Engineering a nanobody against a HicB family antitoxin

The target is a type II toxin-antitoxin system HicB family antitoxin from Vagococcus.

Target sequence: MLKTYLAVIQEGEEGGYTVYFPDVENAYTEGDTIEETMANAQEVLGVMLAYRIEAKEPFPTQSSMVAIHDSLKPNEFAALIQVDVSQYLRASTVVKKAVTIPDWLIKRAEKEGIDLSGTLVEALKEKLGV

Starting nanobody, numbered sequentially: EVQLVESGGGLVQAGGSLRLFCAASGFTLSNLLVAWLRQAPGKRREWVALIYRGGRTYYADSVKDRFTISRDNAKNTVSLQMNSLKPEDTAIYFCARFARGEGFLWGQGTQVTVSS

Predicted structure:
Amino acid sequence: MLKTYLAVIQEGEEGGYTVYFPDVENAYTEGDTIEETMANAQEVLGVMLAYRIEAKEPFPTQSSMVAIHDSLKPNEFAALIQVDVSQYLRASTVVKKAVTIPDWLIKRAEKEGIDLSGTLVEALKEKLGV
Amino acid sequence: EVQLVESGGGLVQAGGSLRLFCAASGFTLSNLLVAWLRQAPGKRREWVALIYRGGRTYYADSVKDRFTISRDNAKNTVSLQMNSLKPEDTAIYFCARFARGEGFLWGQGTQVTVSS
């Protein structure tokens, strides 16, 4: 589940960087080098988006990138930060459930080598919008 | 059994101090991202302070310079020192830890009440 948000990176007078995301509330971080800053920005974005899922809140909408660019101060730089939110979620546990399926359908599926468990997982994901 | 337990909440007068503790059992807090959040009645849950895996800290503007988050690996705890408390700091304070692949684990919360 890849998500991308614009970060504003502020360069400090004595070095170092601070970061905020105009569209992601409370997503602040900092670093001493640009490499550290970009890694921290990705982590805080992932954590804040994972929190939205746990709290059952929608992801923030993105503002106009042009509008954000036009509002940058002289010591600020904009960067697109992409994160795979699935890496920030709880790993799935598998369980066994008994299901009732018409006999003719099961026989046909077995003859064709269809993965029943995989097919069910895919169908549930689609129905749940995940 | 894996859990976080907060302690140290209570009633304090404005200008006073409290120290909250978050103790982990069943796992080690070292090298995890740990946060304190708070929720006042009728308000959304608010992020207060974070401590990153490398020890770098971050604070909400409303508590910056008054609150200090710290980690004690020997005791397997994270604490929040709260100084110069104000009535608007009144809330239930929650400890949470984040681990990649496991998500969030929350404590039950501890009440902090600041009287004027």

All structures and binding outcomes here come from computational prediction, and none from an assay.

The first step, Y52F/R56E, greatly reduces predicted binding. In the starting nanobody's CDR2, Tyr52 hydrogen bonds to the backbone of the target's Tyr28, and Arg56 forms salt bridges with the target's Asp32 and Glu36. Phenylalanine lacks the hydroxyl, and glutamate brings a negative charge to an acidic patch. Either could be responsible, since the variant cannot be placed reliably. The starting design remains the template, the best design so far.

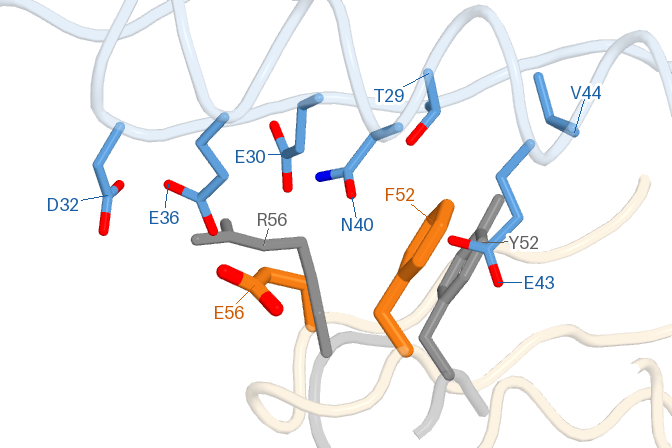
Y52F/R56E near the target's Thr29, Asp32 and Glu36, with old side chains gray, new ones orange and target residues blue. These views use one predicted model apiece and draw its polar contacts as dashes; a bond that most other predictions lack is treated as absent in the text.

R56K/Y58E is inferior to the template by the score, again with an uncertain binding mode. Lysine keeps the charge of Arg56 but not its broad guanidinium group. Glutamate removes the ring with which Tyr58, also in CDR2, rests against the target's Tyr28, and adds charge that the nearby acidic surface may repel. Neither substitution is kept.

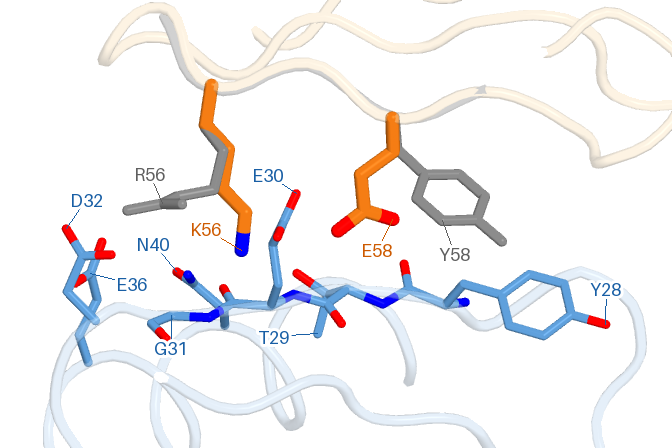
R56K/Y58E overlaid on the earlier pose, beside the target's Tyr28, Asp32 and Glu36.

With R100A, in CDR3, predicted binding is essentially unchanged. Arg100 lies against the target's Gln87 and Tyr88 and hydrogen bonds to the latter, whereas alanine only grazes the target's Gln87 and Val130. The arginine's contacts apparently bring little net benefit. The template stays as it is.

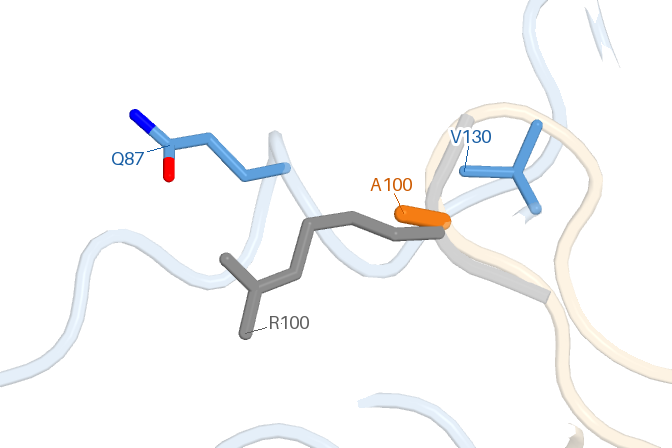
R100A near the target's Gln87 and Val130, with the old binder overlaid on the new pose.

The Y52G/Y58F variant is predicted to bind worse and is set aside. Glycine removes the side chain that covers the target's Thr29, while phenylalanine keeps a ring that could meet the target's Tyr28. The deletion at 52 is the more drastic change, but no dependable pose emerges to show which matters.

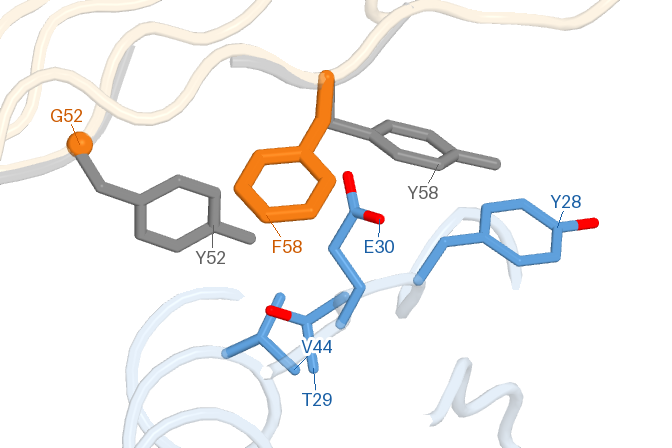
Y52G/Y58F overlaid on the earlier pose, near the target's Tyr28 and Thr29.

Y58F/F98I/G101I is far inferior by the score and is also discarded. In the template's CDR3, Phe98 contacts the target's Val47 and Tyr88, and Gly101 makes backbone hydrogen bonds with the backbone of the target's Gln87 and Ala91. A branched side chain might obstruct this close approach, although the model finds no convincing arrangement and the substitutions cannot be separated.

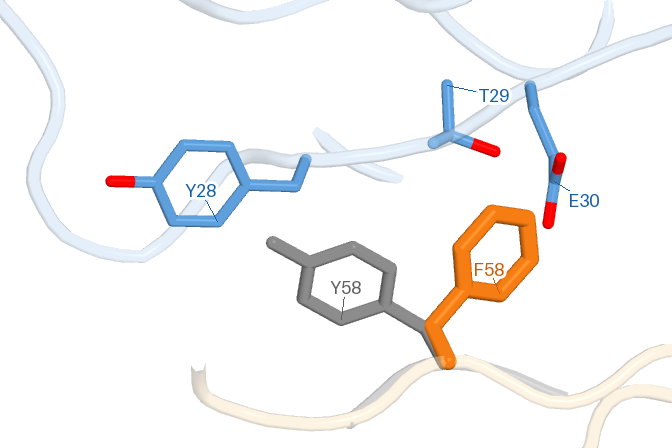
Y58F overlaid on the earlier pose, beside the target's Tyr28, Thr29 and Glu30.

Y52Q/R100I greatly improves predicted binding. Gln52 gives up the tyrosine's bond to the backbone of the target's Tyr28 and instead hydrogen bonds to the target's Thr29, Glu43 and Asn40 backbone. A flexible amide, able both to donate and to accept, seems well suited to this polar site between strand and helix. Ile100 still lies against the target's Gln87 and Tyr88, without the hydrogen bond. The binder also gains packing from Leu33, Arg53 and Phe98 to the target's Val47, Glu43 and Ala50, respectively. The indifference to R100A hints that Gln52 matters more, but it is not tested alone. This variant becomes the template.

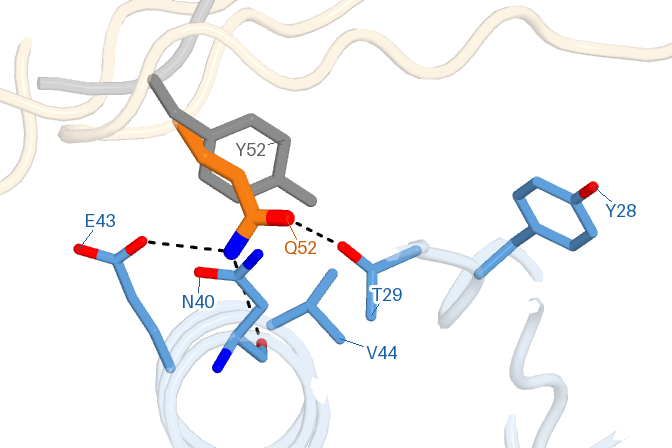
Y52Q among the target's Thr29, Asn40 and Glu43.

Predicted binding falls sharply with L50M/E102F/G103V, so none of these is retained. The original residues make only glancing contacts: Leu50 in CDR2 with the target's Val44 and Met48, and Glu102 and Gly103 in CDR3 with the target's segment from Tyr88 to Ala91. Larger side chains might crowd the interface or bend CDR3, but without a reliable pose the contacts offer no explanation.

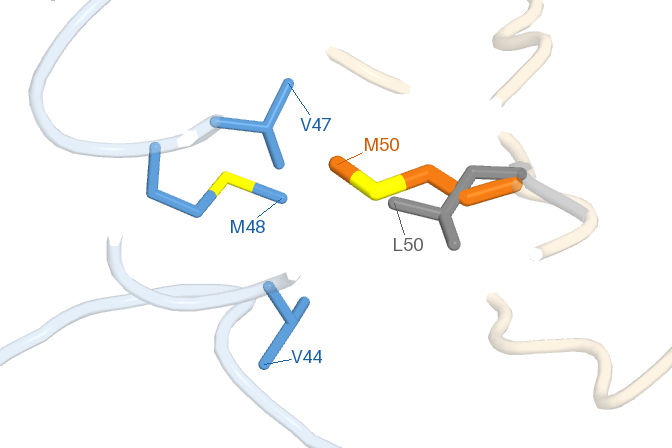
L50M overlaid on the earlier pose, near the target's Val44, Val47 and Met48.

Y58R/F98W/F104R is predicted to bind worse than the template. Arg58 hydrogen bonds to the backbone of the target's Asn26 and Tyr28, and Trp98 exchanges contact with the target's Ala50 for Tyr51. In CDR3, Phe104 covers the target's Val47, Ala50, Tyr51 and Glu54, but Arg104 keeps only Glu54, now as a salt bridge. The binder's Trp106 loses its hydrogen bond to that glutamate, while its Glu102 pairs with the target's Lys125. The new polar contacts plausibly fail to repay the lost hydrophobic cover, and the template stands.

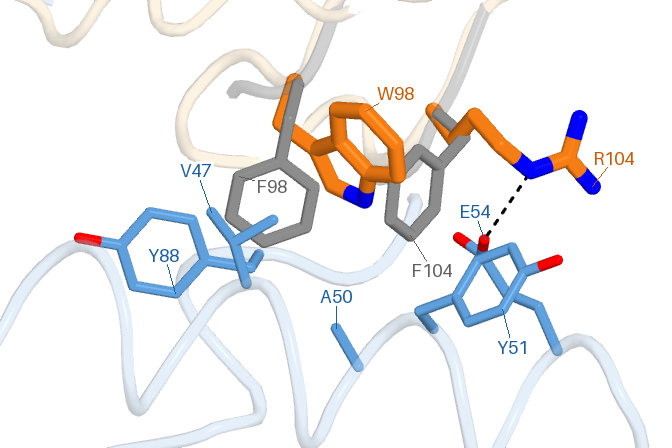
F98W/F104R by the target's Val47, Tyr51, Glu54 and Tyr88, with the old binder overlaid on the new pose.

L33I/Q52I proves far inferior by the score. In CDR1, Leu33 lies against the target's Glu43 and Val47, but its isomer makes no lasting contact. Ile52 touches the target's Thr29 and cannot reproduce the glutamine's hydrogen bonds. The pose shifts, and the binder's Tyr58 loses its hold on the target's Asn26. Both shape and polarity may contribute, so Leu33 and Gln52 stay.

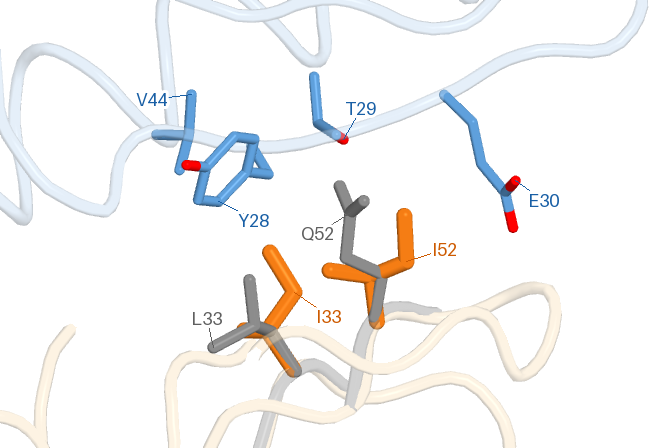
L33I/Q52I with the target's Tyr28, Thr29 and Val44, the old binder overlaid on the new pose.

L50V on its own reduces predicted binding and is dropped. The shorter valine loses the leucine's light contact with the target's Val44 and Met48, and the binder's Ile100 no longer rests on the target's Gln87. Even a marginal hydrophobic contact may help to seat the nanobody.

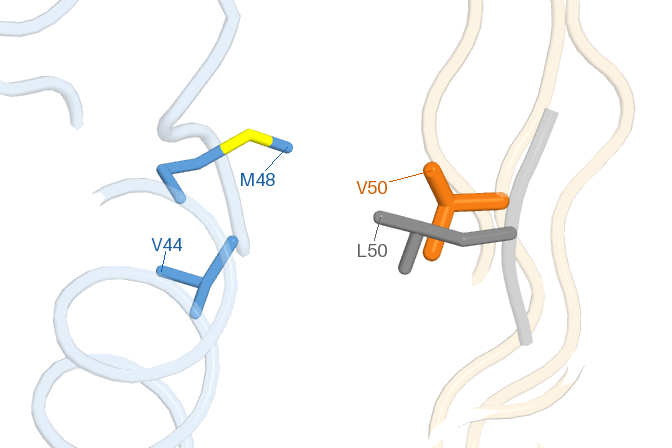
L50V opposite the target's Val44 and Met48.

With Y58P, the nanobody is predicted to bind better. Proline gives up the tyrosine's hydrogen bond and packing with the target's Asn26 but stays against the target's Tyr28, to which the backbone of the binder's Tyr59 now hydrogen bonds. The compact, rigid ring may position this stretch of CDR2 more favorably against the target's strand. Pro58 enters the template.

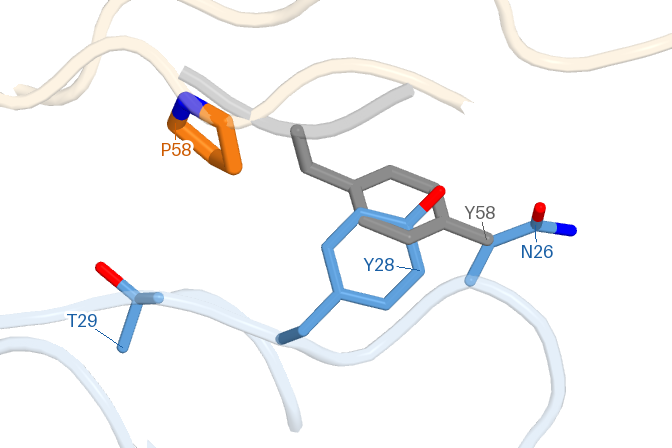
Y58P beside the target's Asn26, Tyr28 and Thr29.

L50V/P58E/A99F is predicted to bind much worse, with no trustworthy placement on the target. It shortens Leu50, which now lies against the target's Met48, and replaces the proline on the target's Tyr28 with a charged residue. It also adds bulk in CDR3, where Ala99 has no stable contact. L50V is already unfavorable alone, but the share of the other substitutions is unknown. All are rejected.

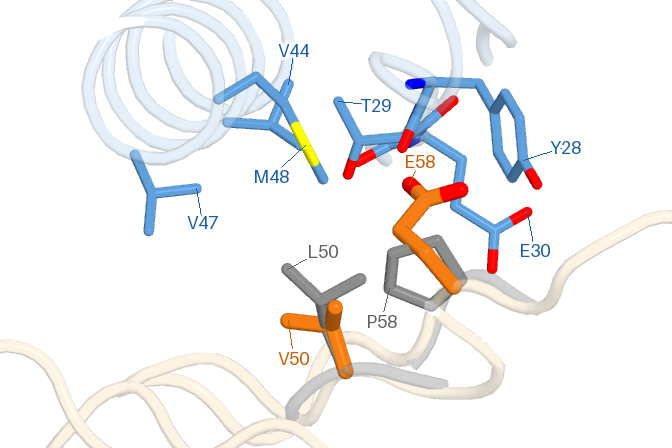
L50V/P58E overlaid on the earlier pose, near the target's Tyr28, Val44 and Met48.

N31D/G54S/F98Q is superior by the score. Position 31 in CDR1 has no persistent target contact before or after. In CDR2, Ser54 supplies a hydrogen bond to the target's Asn40 where glycine had no steady contact. Gln98 loses the target's Ala50 but keeps Val47 and Tyr88, adding a hydrogen bond to the Tyr88 backbone, and the binder's Trp47 gains contact with the target's Val47. The added hydrogen bonds are a plausible cause, though no substitution is isolated. All three are carried forward.

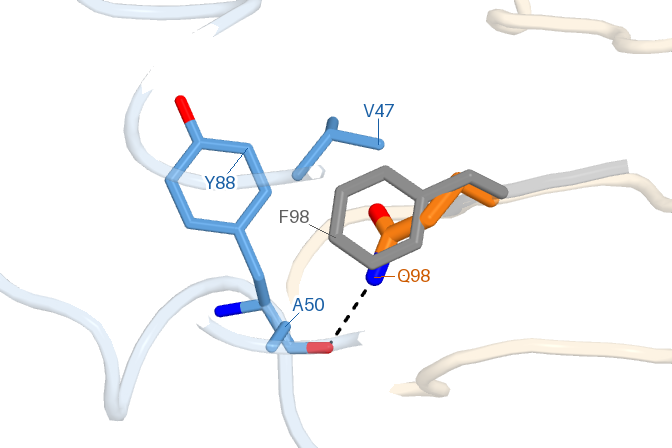
F98Q among the target's Val47, Ala50 and Tyr88.

A99V leaves predicted binding about the same. Ala99 only brushes the target's Gln87, and valine makes no consistent contact. Elsewhere the binder's Arg45 and Ala60 gain packing on the target's Tyr51 and Asn26, while its Gln52 loses packing on the target's Asn40. Position 99 appears peripheral, and the template keeps alanine.

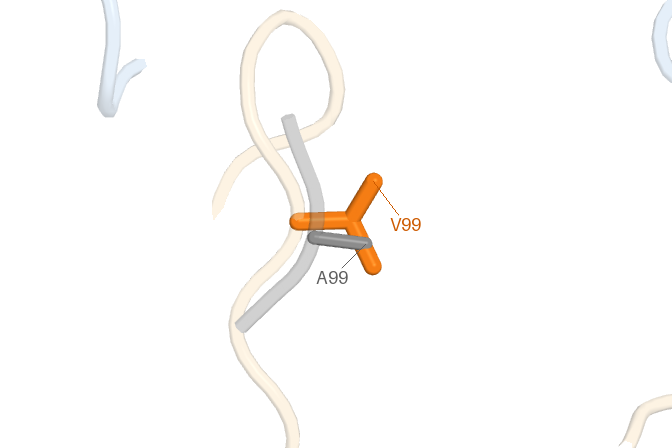
A99V, with the old binder overlaid on the new pose and no target residue close enough to draw.

Q52E/P58F/Q98F strongly reduces predicted binding. Glu52 keeps the hydrogen bond to the target's Thr29 but loses those to Glu43 and the Asn40 backbone, as expected when an amide donor becomes a carboxylate facing another acid. Phe58 spreads over the target's Tyr28, Thr29 and Glu30, while Phe98 cannot bond to the target's Tyr88 backbone. The binder's Leu33, Trp47 and Arg53 also lose contacts with the target's helix. The extra aromatic surface seems not to compensate, and the template is retained.

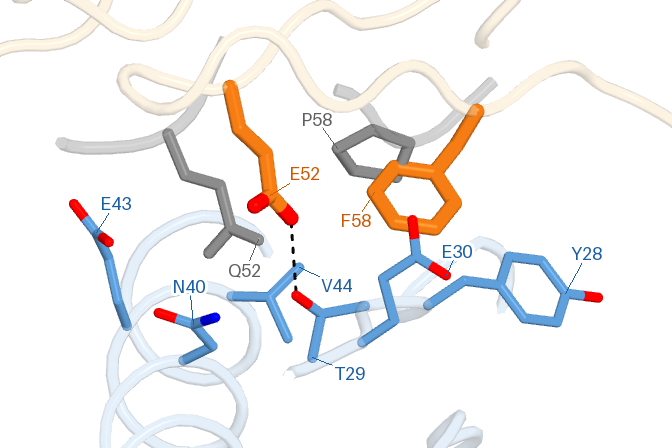
Q52E/P58F near the target's Tyr28, Thr29, Asn40 and Glu43.

The best design is therefore N31D/Y52Q/G54S/Y58P/F98Q/R100I. It is predicted to bind far better than the starting nanobody, and its interface is modelled with confidence.

Final sequence: EVQLVESGGGLVQAGGSLRLFCAASGFTLSDLLVAWLRQAPGKRREWVALIQRSGRTPYADSVKDRFTISRDNAKNTVSLQMNSLKPEDTAIYFCARQAIGEGFLWGQGTQVTVSS

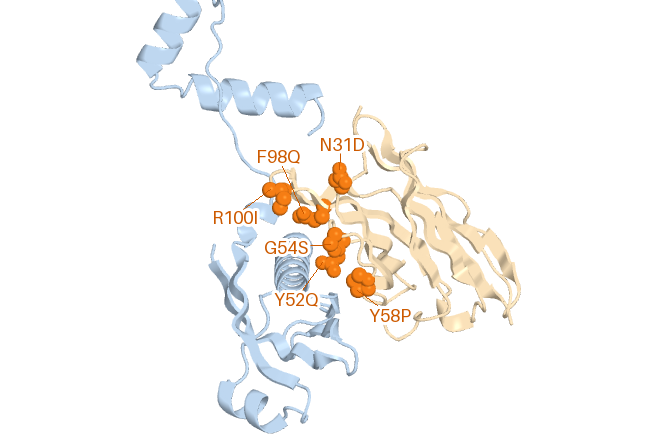
The final complex, with the target pale blue, the binder pale orange and side chains that differ from the start as orange spheres.

The predictions favor hydrophobic cover for the target's helical face at Val47, Met48, Ala50 and Tyr51, supplied by the binder's Leu33, Leu37, Trp47, Phe104 and Trp106, with Leu50 left at full length. The target's Thr29, Asn40 and Glu43 call for neutral hydrogen bonding groups, as in the binder's Gln52 and Ser54. Its acidic residues are met by arginines, with binder Arg53 at Glu43, Arg56 at Glu30, Asp32 and Glu36, and Arg44 at Glu57. At the target's Tyr28, proline is preferred at binder position 58, alongside backbone hydrogen bonds from Tyr59 and Ala60. The target's segment from Gln87 to Ala91 is held by the binder's Gln98, Ile100 and Gly101 backbone, with little dependence on a long side chain at 100.

The predictions disfavor valine at binder position 50. On the less direct evidence of combined substitutions, they also argue against acids at 52, 56 or 58, a nonpolar residue at 52, bulk at the CDR3 glycines, and exchanging the ring of Phe104 for a charge.